A binder for this site on a sulfurtransferase TusA family protein from the FCB group has to satisfy two kinds of chemistry at once. Methionines, a proline and a tryptophan offer greasy surface to bury, but lysines and an aspartate lie close by, and covering a charge without giving it a partner is costly.

The target sequence is: MEIKMTLDCKGLSCPMPMMKVAKAMKELNVGEVLEMFGTDPGTKTDLPNWCEKTGNQLIECTDLEGGITKMLIQKA

The starting design, a helical minibinder of 89 residues, is: GSEEAREALEEIERLVEEDTVESLALILLILYRLHEGEETNNEEYAYYYRKFKKSPVFKRFVRKLRKAMAKGELTEEEFEAIMEKLRNQ

Predicted starting complex, target first:
Amino acid sequence: MEIKMTLDCKGLSCPMPMMKVAKAMKELNVGEVLEMFGTDPGTKTDLPNWCEKTGNQLIECTDLEGGITKMLIQKA
Amino acid sequence: GSEEAREALEEIERLVEEDTVESLALILLILYRLHEGEETNNEEYAYYYRKFKKSPVFKRFVRKLRKAMAKGELTEEEFEAIMEKLRNQ
């Protein structure tokens, strides 16, 4: 899987990570993947909900060391 | 903090002018998080949530919701649920 863009949202609190994700997704074409790293637990609820409403696909949500979560979102 | 809450309201002001389902979904998410300020004693989030509801932007948001419903992007049930939350808050 090729990642088109990576966002660093570590240290940001909701709703800031989702604001950055939504802005970045405007730069992607259908099928391209956005990678995001974050530390805000609320984003783990926000991102799936936003994807469901918009048709974009949450491909991966992986907890890493240090309280960091990696999320992959595919543009629909 | 207070910088994040202010930036969130400013983003809503920009998003209400967009004609996309993505912008609507983001506004709803932002509003949900600002509203949580009342339940979590985050006075900054609660302040900006109330400020939004009293602002001219609120009317533009309701118009955006009605347009989305007319285009089939929002069901009547979804619209009523959103308005109920806003009225009860």

Its second helix lies across the target's P15, M18, M19, D46 and W50, while its first meets M16 and M19. All the structures and effects on binding described here come from computation, with no experiment behind them. Each variant is made from the running best and compared with it, and residues are the binder's unless assigned to the target.

What does K64M do in the fourth helix? It is predicted to be harmful. K64 has no lasting contact with the target, yet with methionine there the model cannot place the binder reliably. The contacts do not explain this, and the starting design stays the running best.

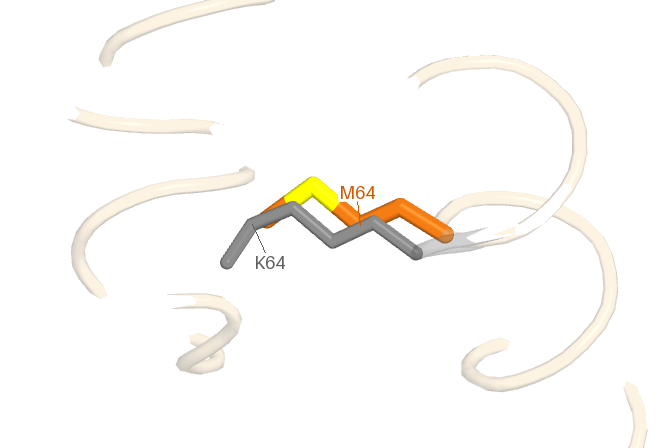
K64M, with no target residue near enough to draw; in the close-ups the old side chain is gray, the new one orange and target residues blue. Each close-up shows one of several predicted models, with close polar atoms joined by dashes; only those that persist from model to model count as bonds in the text.

How do E4Q, E7Y and I30K fare together? The prediction is that they are very harmful, and they are dropped. E4 and E7 rest against the target's M16, and I30 against its P15 and M19, but the variant has no dependable binding geometry. Putting a charged lysine on that nonpolar patch is a plausible cause, though the three substitutions cannot be judged separately.

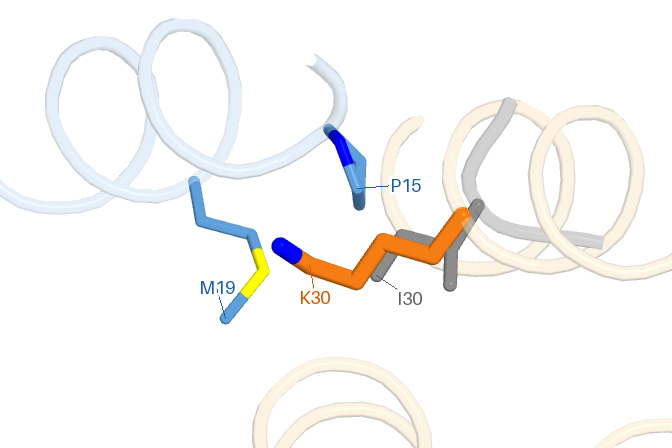
I30K beside the target's P15 and M19, with the variant laid onto the earlier design's pose.

Does Y47F, in the third helix, change anything? It comes out as harmless in the prediction, with no gain to justify keeping it. Neither tyrosine nor phenylalanine holds a contact with the target, so the missing hydroxyl has no partner there to lose. Elsewhere, the salt bridge from E78 to the target's K53 disappears at no evident cost.

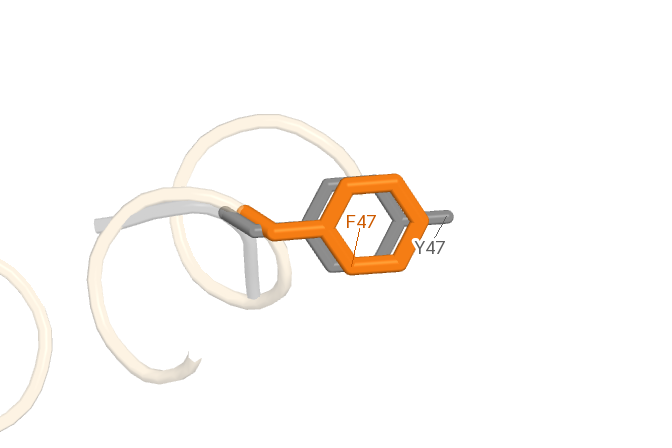
Y47F, with no target residue close enough to be drawn.

What happens when the binder takes L29I, K53L and T75S at once? The trio is predicted to be very helpful, and it gives a new running best. L29 lies against the target's M18 and D46, and I29 keeps both while also reaching its W50. The backbone of E22 gains a hydrogen bond to that same tryptophan.

Isoleucine branches closer to the backbone than leucine does, and that shape may fit better between the target's methionine and indole ring. The binder's positions 53 and 75 make no steady contact before or after, which makes L29I the tempting explanation, but the credit belongs to all three together.

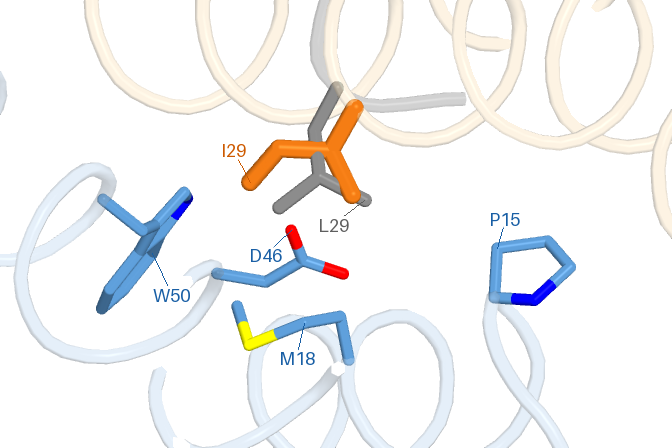
L29I among the target's P15, M18, D46 and W50.

Next, what comes of I29Q? A strongly harmful effect is predicted, so isoleucine stays. Its packing against the target's M18, D46 and W50 gives way to a complex that cannot be modelled with confidence. The likely reason is that a polar amide sheds its water only to meet largely nonpolar neighbors.

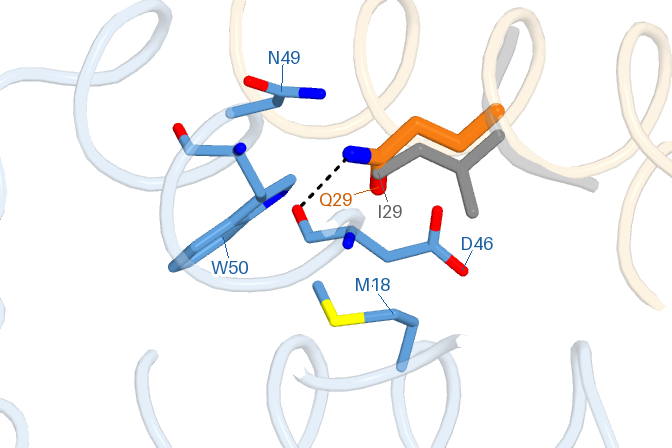
I29Q with the target's M18, D46, N49 and W50.

How does the binder respond to R33K in the second helix? This substitution is predicted to be very harmful and is discarded. R33 does several jobs: it lies against the target's C14, P15 and G42, donates a hydrogen bond to the G42 backbone, and forms a salt bridge with the target's D46. With lysine, no reliable pose emerges. Positive charge alone is evidently not enough, perhaps because a small ammonium tip cannot cover the same ground as arginine's broad, flat guanidinium.

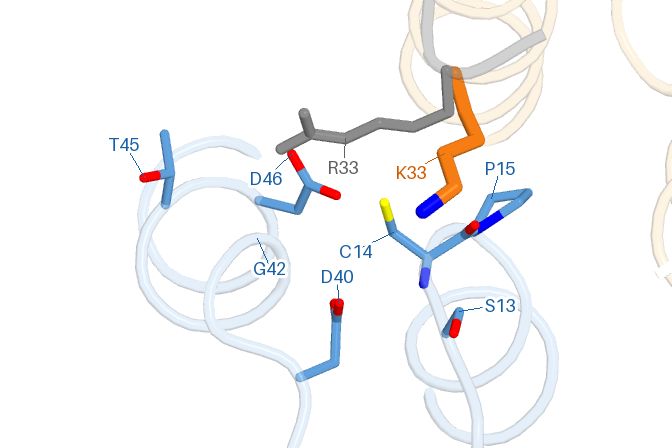
R33K laid onto the earlier design's pose, near the target's C14, P15, G42 and D46.

What about E18D, in the loop between the first two helices? The computed effect is harmful, and glutamate is retained. Both acids form a salt bridge with the target's K26, so the contacts show no obvious loss. Aspartate is one methylene shorter and may make the bridge with poorer geometry, but that is a guess.

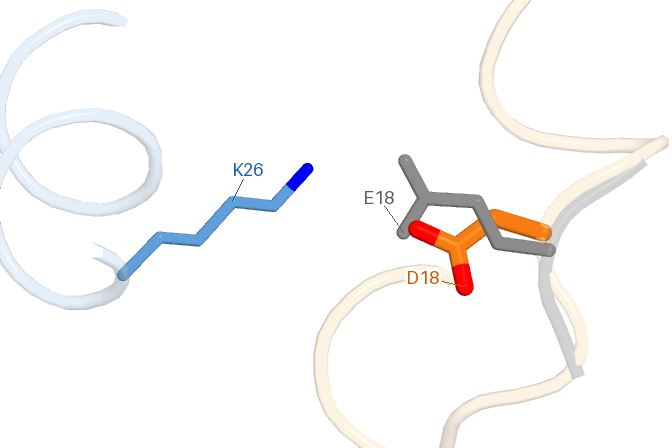
E18D beside the target's K26.

And the same exchange in the first helix, E4D? Here the prediction is helpful, and the variant becomes the running best. D4 sits against the target's M16 just as E4 does, so no new contact accounts for the gain. Aspartate often suits the beginning of a helix, which could play a part.

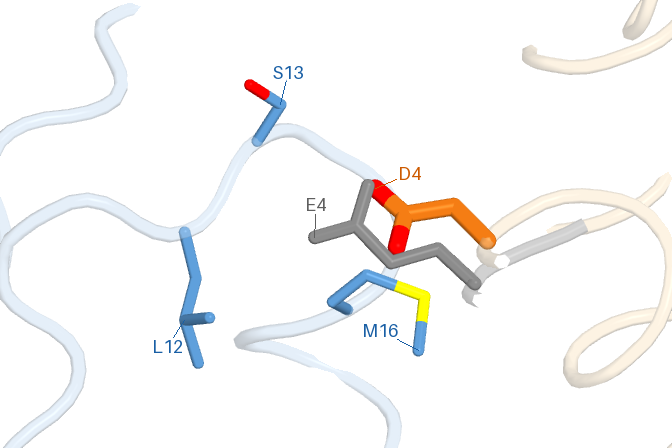
E4D near the target's L12, S13 and M16.

What is the effect of F58L in the fourth helix? It is predicted to be helpful and joins the running best. Neither side chain has a steady contact with the target, but the salt bridge from E78 to the target's K53, which comes and goes between models, reappears. The smaller residue may let the binder's helices settle differently, although the bridge need not be the source of the gain.

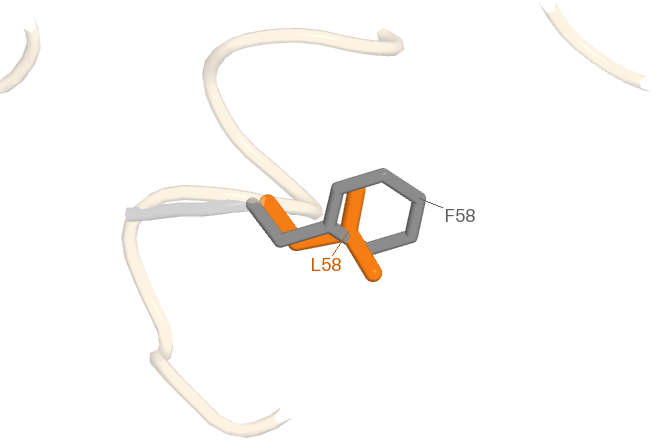
F58L, with no target residue within drawing range.

Where does R33W leave the design? About where it stands: the substitution is predicted to be harmless, and the running best keeps arginine. Tryptophan covers the target's C14, P15, G42 and D46, and makes a hydrogen bond to D46 in place of the salt bridge. The bond to the G42 backbone is gone.

Set beside the lysine result, this suggests that shape matters more than charge at position 33. Arginine and tryptophan both end in a large, flat group that can donate a hydrogen bond.

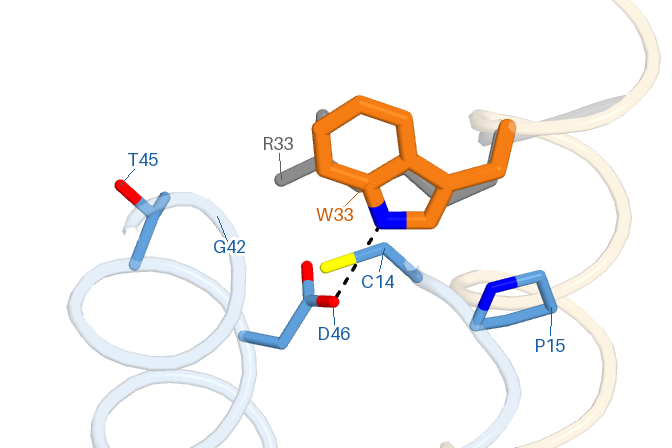
R33W against the target's C14, P15, G42, T45 and D46.

Does E78D matter in the fifth helix? By the prediction it is harmless, and it is not carried forward. The shorter acid loses the salt bridge to the target's K53, and L26 slips off the target's A22. As with Y47F, the design fares about as well without this bridge, so it probably contributes little.

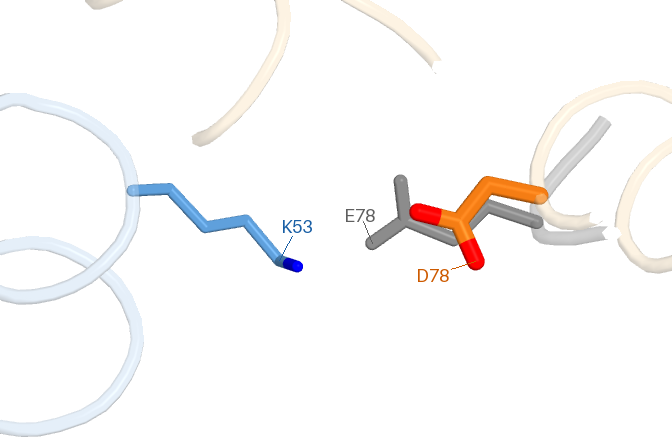
E78D and the target's K53.

What follows from combining E7D, A8K and I29L? The set is predicted to be severely harmful and is left behind. In the running best, E7 touches the target's M16, A8 just grazes its P15 and M19, and I29 meets its M18, D46 and W50. The variant's placement is too uncertain to assign contacts. Leucine at 29 supports a pose in the starting design, so suspicion falls partly on the bulky, charged lysine at 8, but no substitution is isolated here.

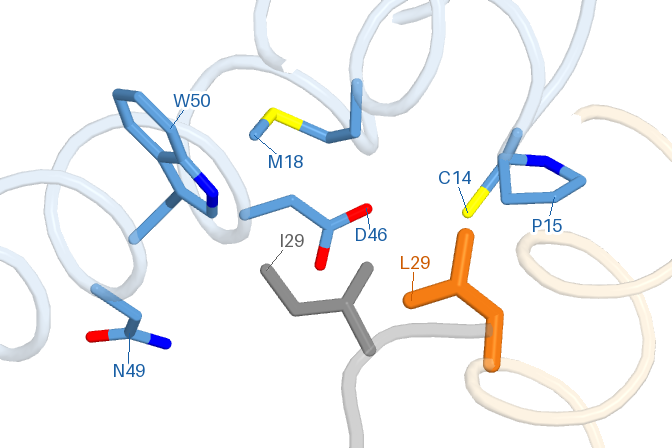
I29L with nearby target residues, including P15, M18, D46 and W50.

How about L26A, R33L and E78R together? The calculation finds them very harmful, and none is kept. No trustworthy pose remains, so the explanation has to come from the old contacts. Alanine removes most of a leucine that covers the target's M18, M19 and A22. Leucine at 33 cannot make arginine's polar bonds to the target's G42 and D46, and arginine at 78 puts a like charge where an acid pairs with the target's K53. Any mix of these could be responsible.

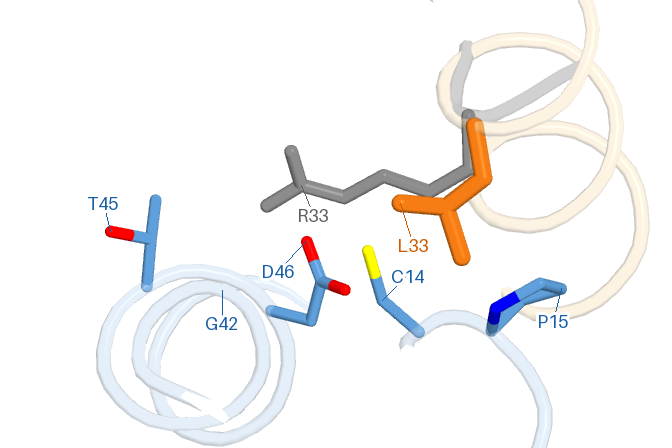
R33L near the target's C14, P15, G42 and D46, with the variant laid onto the earlier design's pose.

What do E18L, E22F and I29V do as a group? They are predicted to be highly harmful, leaving the running best unchanged. The binder no longer docks convincingly. Leucine cannot replace E18's salt bridge to the target's K26, phenylalanine may crowd the spot where E22 lies on the target's W50 and T54, and valine offers one carbon less to its M18 and W50. The blame cannot be divided among them.

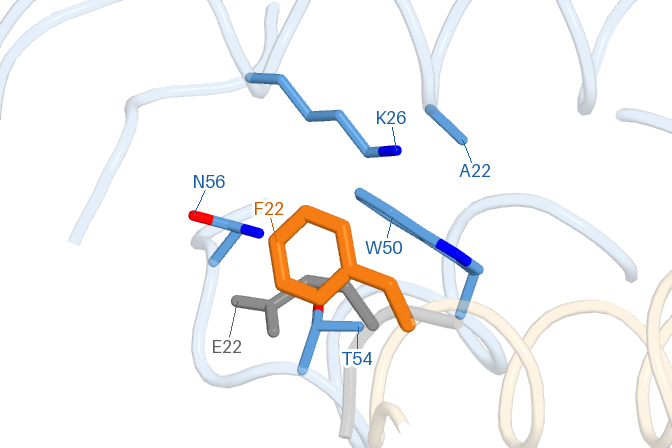
E22F among the target's A22, K26, W50, T54 and N56.

What does V21K bring to the start of the second helix? Its predicted effect is harmless, and valine stays. V21 nestles against the target's K53 and T54, whereas lysine only brushes them, and L26 again loses touch with the target's A22. Position 21 probably lies at the rim, where a flexible charged side chain can turn toward water.

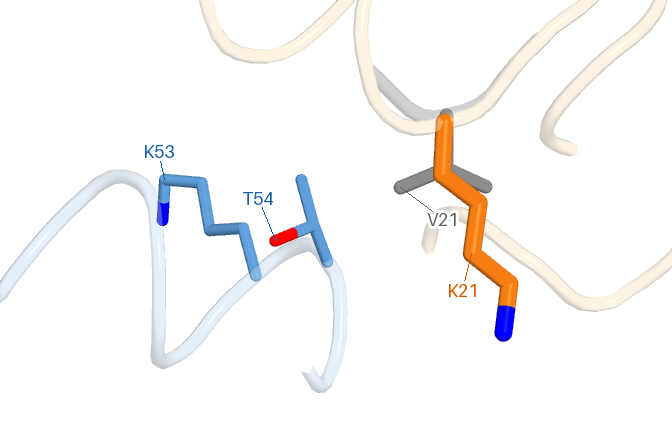
V21K next to the target's K53 and T54.

How does I29N turn out? It is predicted to be very harmful and is set aside. Asparagine still touches the target's D46 and hydrogen bonds to its backbone, but gives up the target's M18 and W50.

The rest of the interface shifts too. D4 gains a hydrogen bond to the target's S13, A8 settles on its P15, and R33 gains a salt bridge to its D40. Meanwhile D4 and E7 leave the target's M16, and E18 loses its bridge to the target's K26. Taken with I29Q, this suggests that new polar bonds do not make up for lost nonpolar packing around position 29.

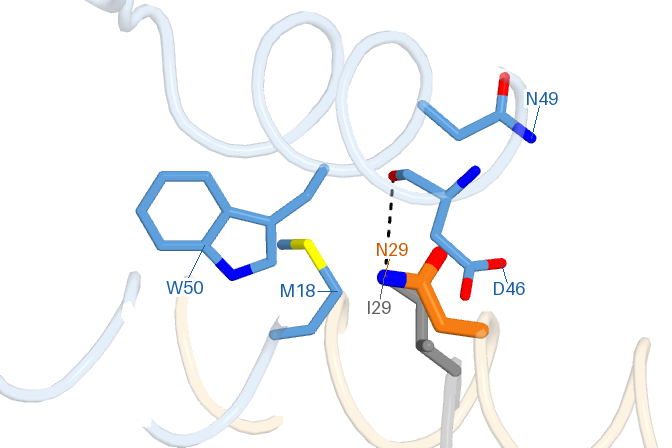
I29N with the target's M18, D46, N49 and W50.

And what of R33Q? The prediction is harmful, so arginine remains. Glutamine keeps contact with the target's C14 and P15 but loses its G42 and D46, both of which arginine and tryptophan reach. That fits a need for a large, flat end group, though the contacts do not say why glutamine suffers less than lysine.

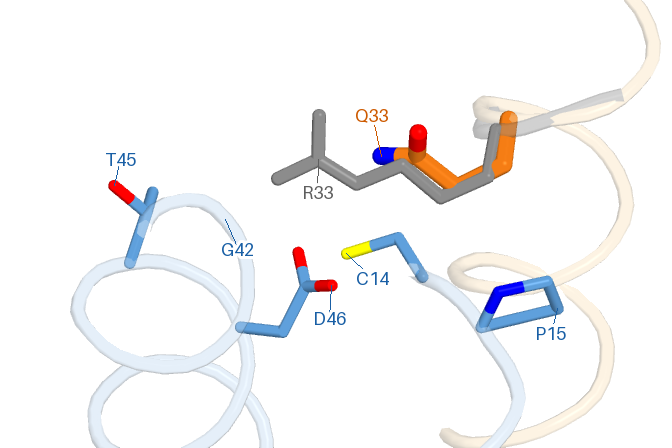
R33Q near the target's C14, P15, G42, T45 and D46.

The best design overall carries E4D, L29I, K53L, F58L and T75S. It is predicted to bind far better than the starting design, and its interface is modelled with confidence.

Its sequence is: GSEDAREALEEIERLVEEDTVESLALILIILYRLHEGEETNNEEYAYYYRKFLKSPVLKRFVRKLRKAMAKGELSEEEFEAIMEKLRNQ

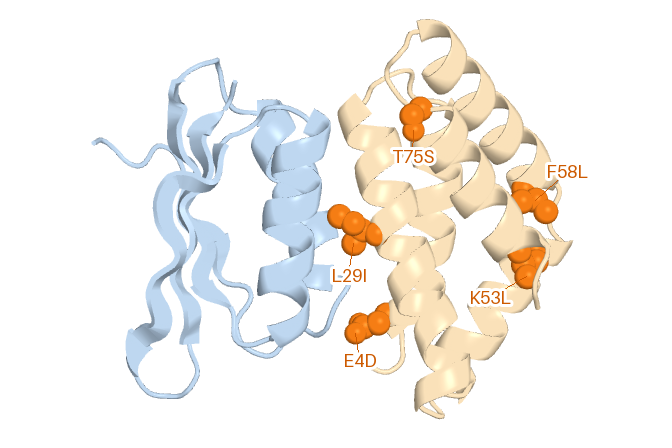
The whole final complex, with the target pale blue, the binder pale orange and side chains that differ from the start shown as orange spheres.

For this target, the predictions favor a second helix that presents a nonpolar face through L26, I29 and I30 to the target's P15, M18, M19 and W50. The evidence is clearest at 29, where isoleucine serves well and both amides are very harmful. Positions 26 and 30 change only in groups, so their role rests mainly on their modelled contacts. Position 33 favors a large, flat hydrogen bond donor, arginine or tryptophan, that spans from the target's C14 and P15 to its G42 and D46. Lysine and glutamine are poor stand-ins.

Around that center, the predictions prefer glutamate to aspartate at 18, opposite the target's K26, and aspartate to glutamate at 4, beside its M16. E22 on the target's W50 and T54, and Y45 on its C14 and P15, add contacts whose individual worth is untested, while positions 21 and 78 tolerate the single substitutions tried. Away from the interface, leucine at 58 is favored and methionine at 64 is not. Above all, the predictions argue against making the nonpolar center polar, or assuming that the same charge means the same fit.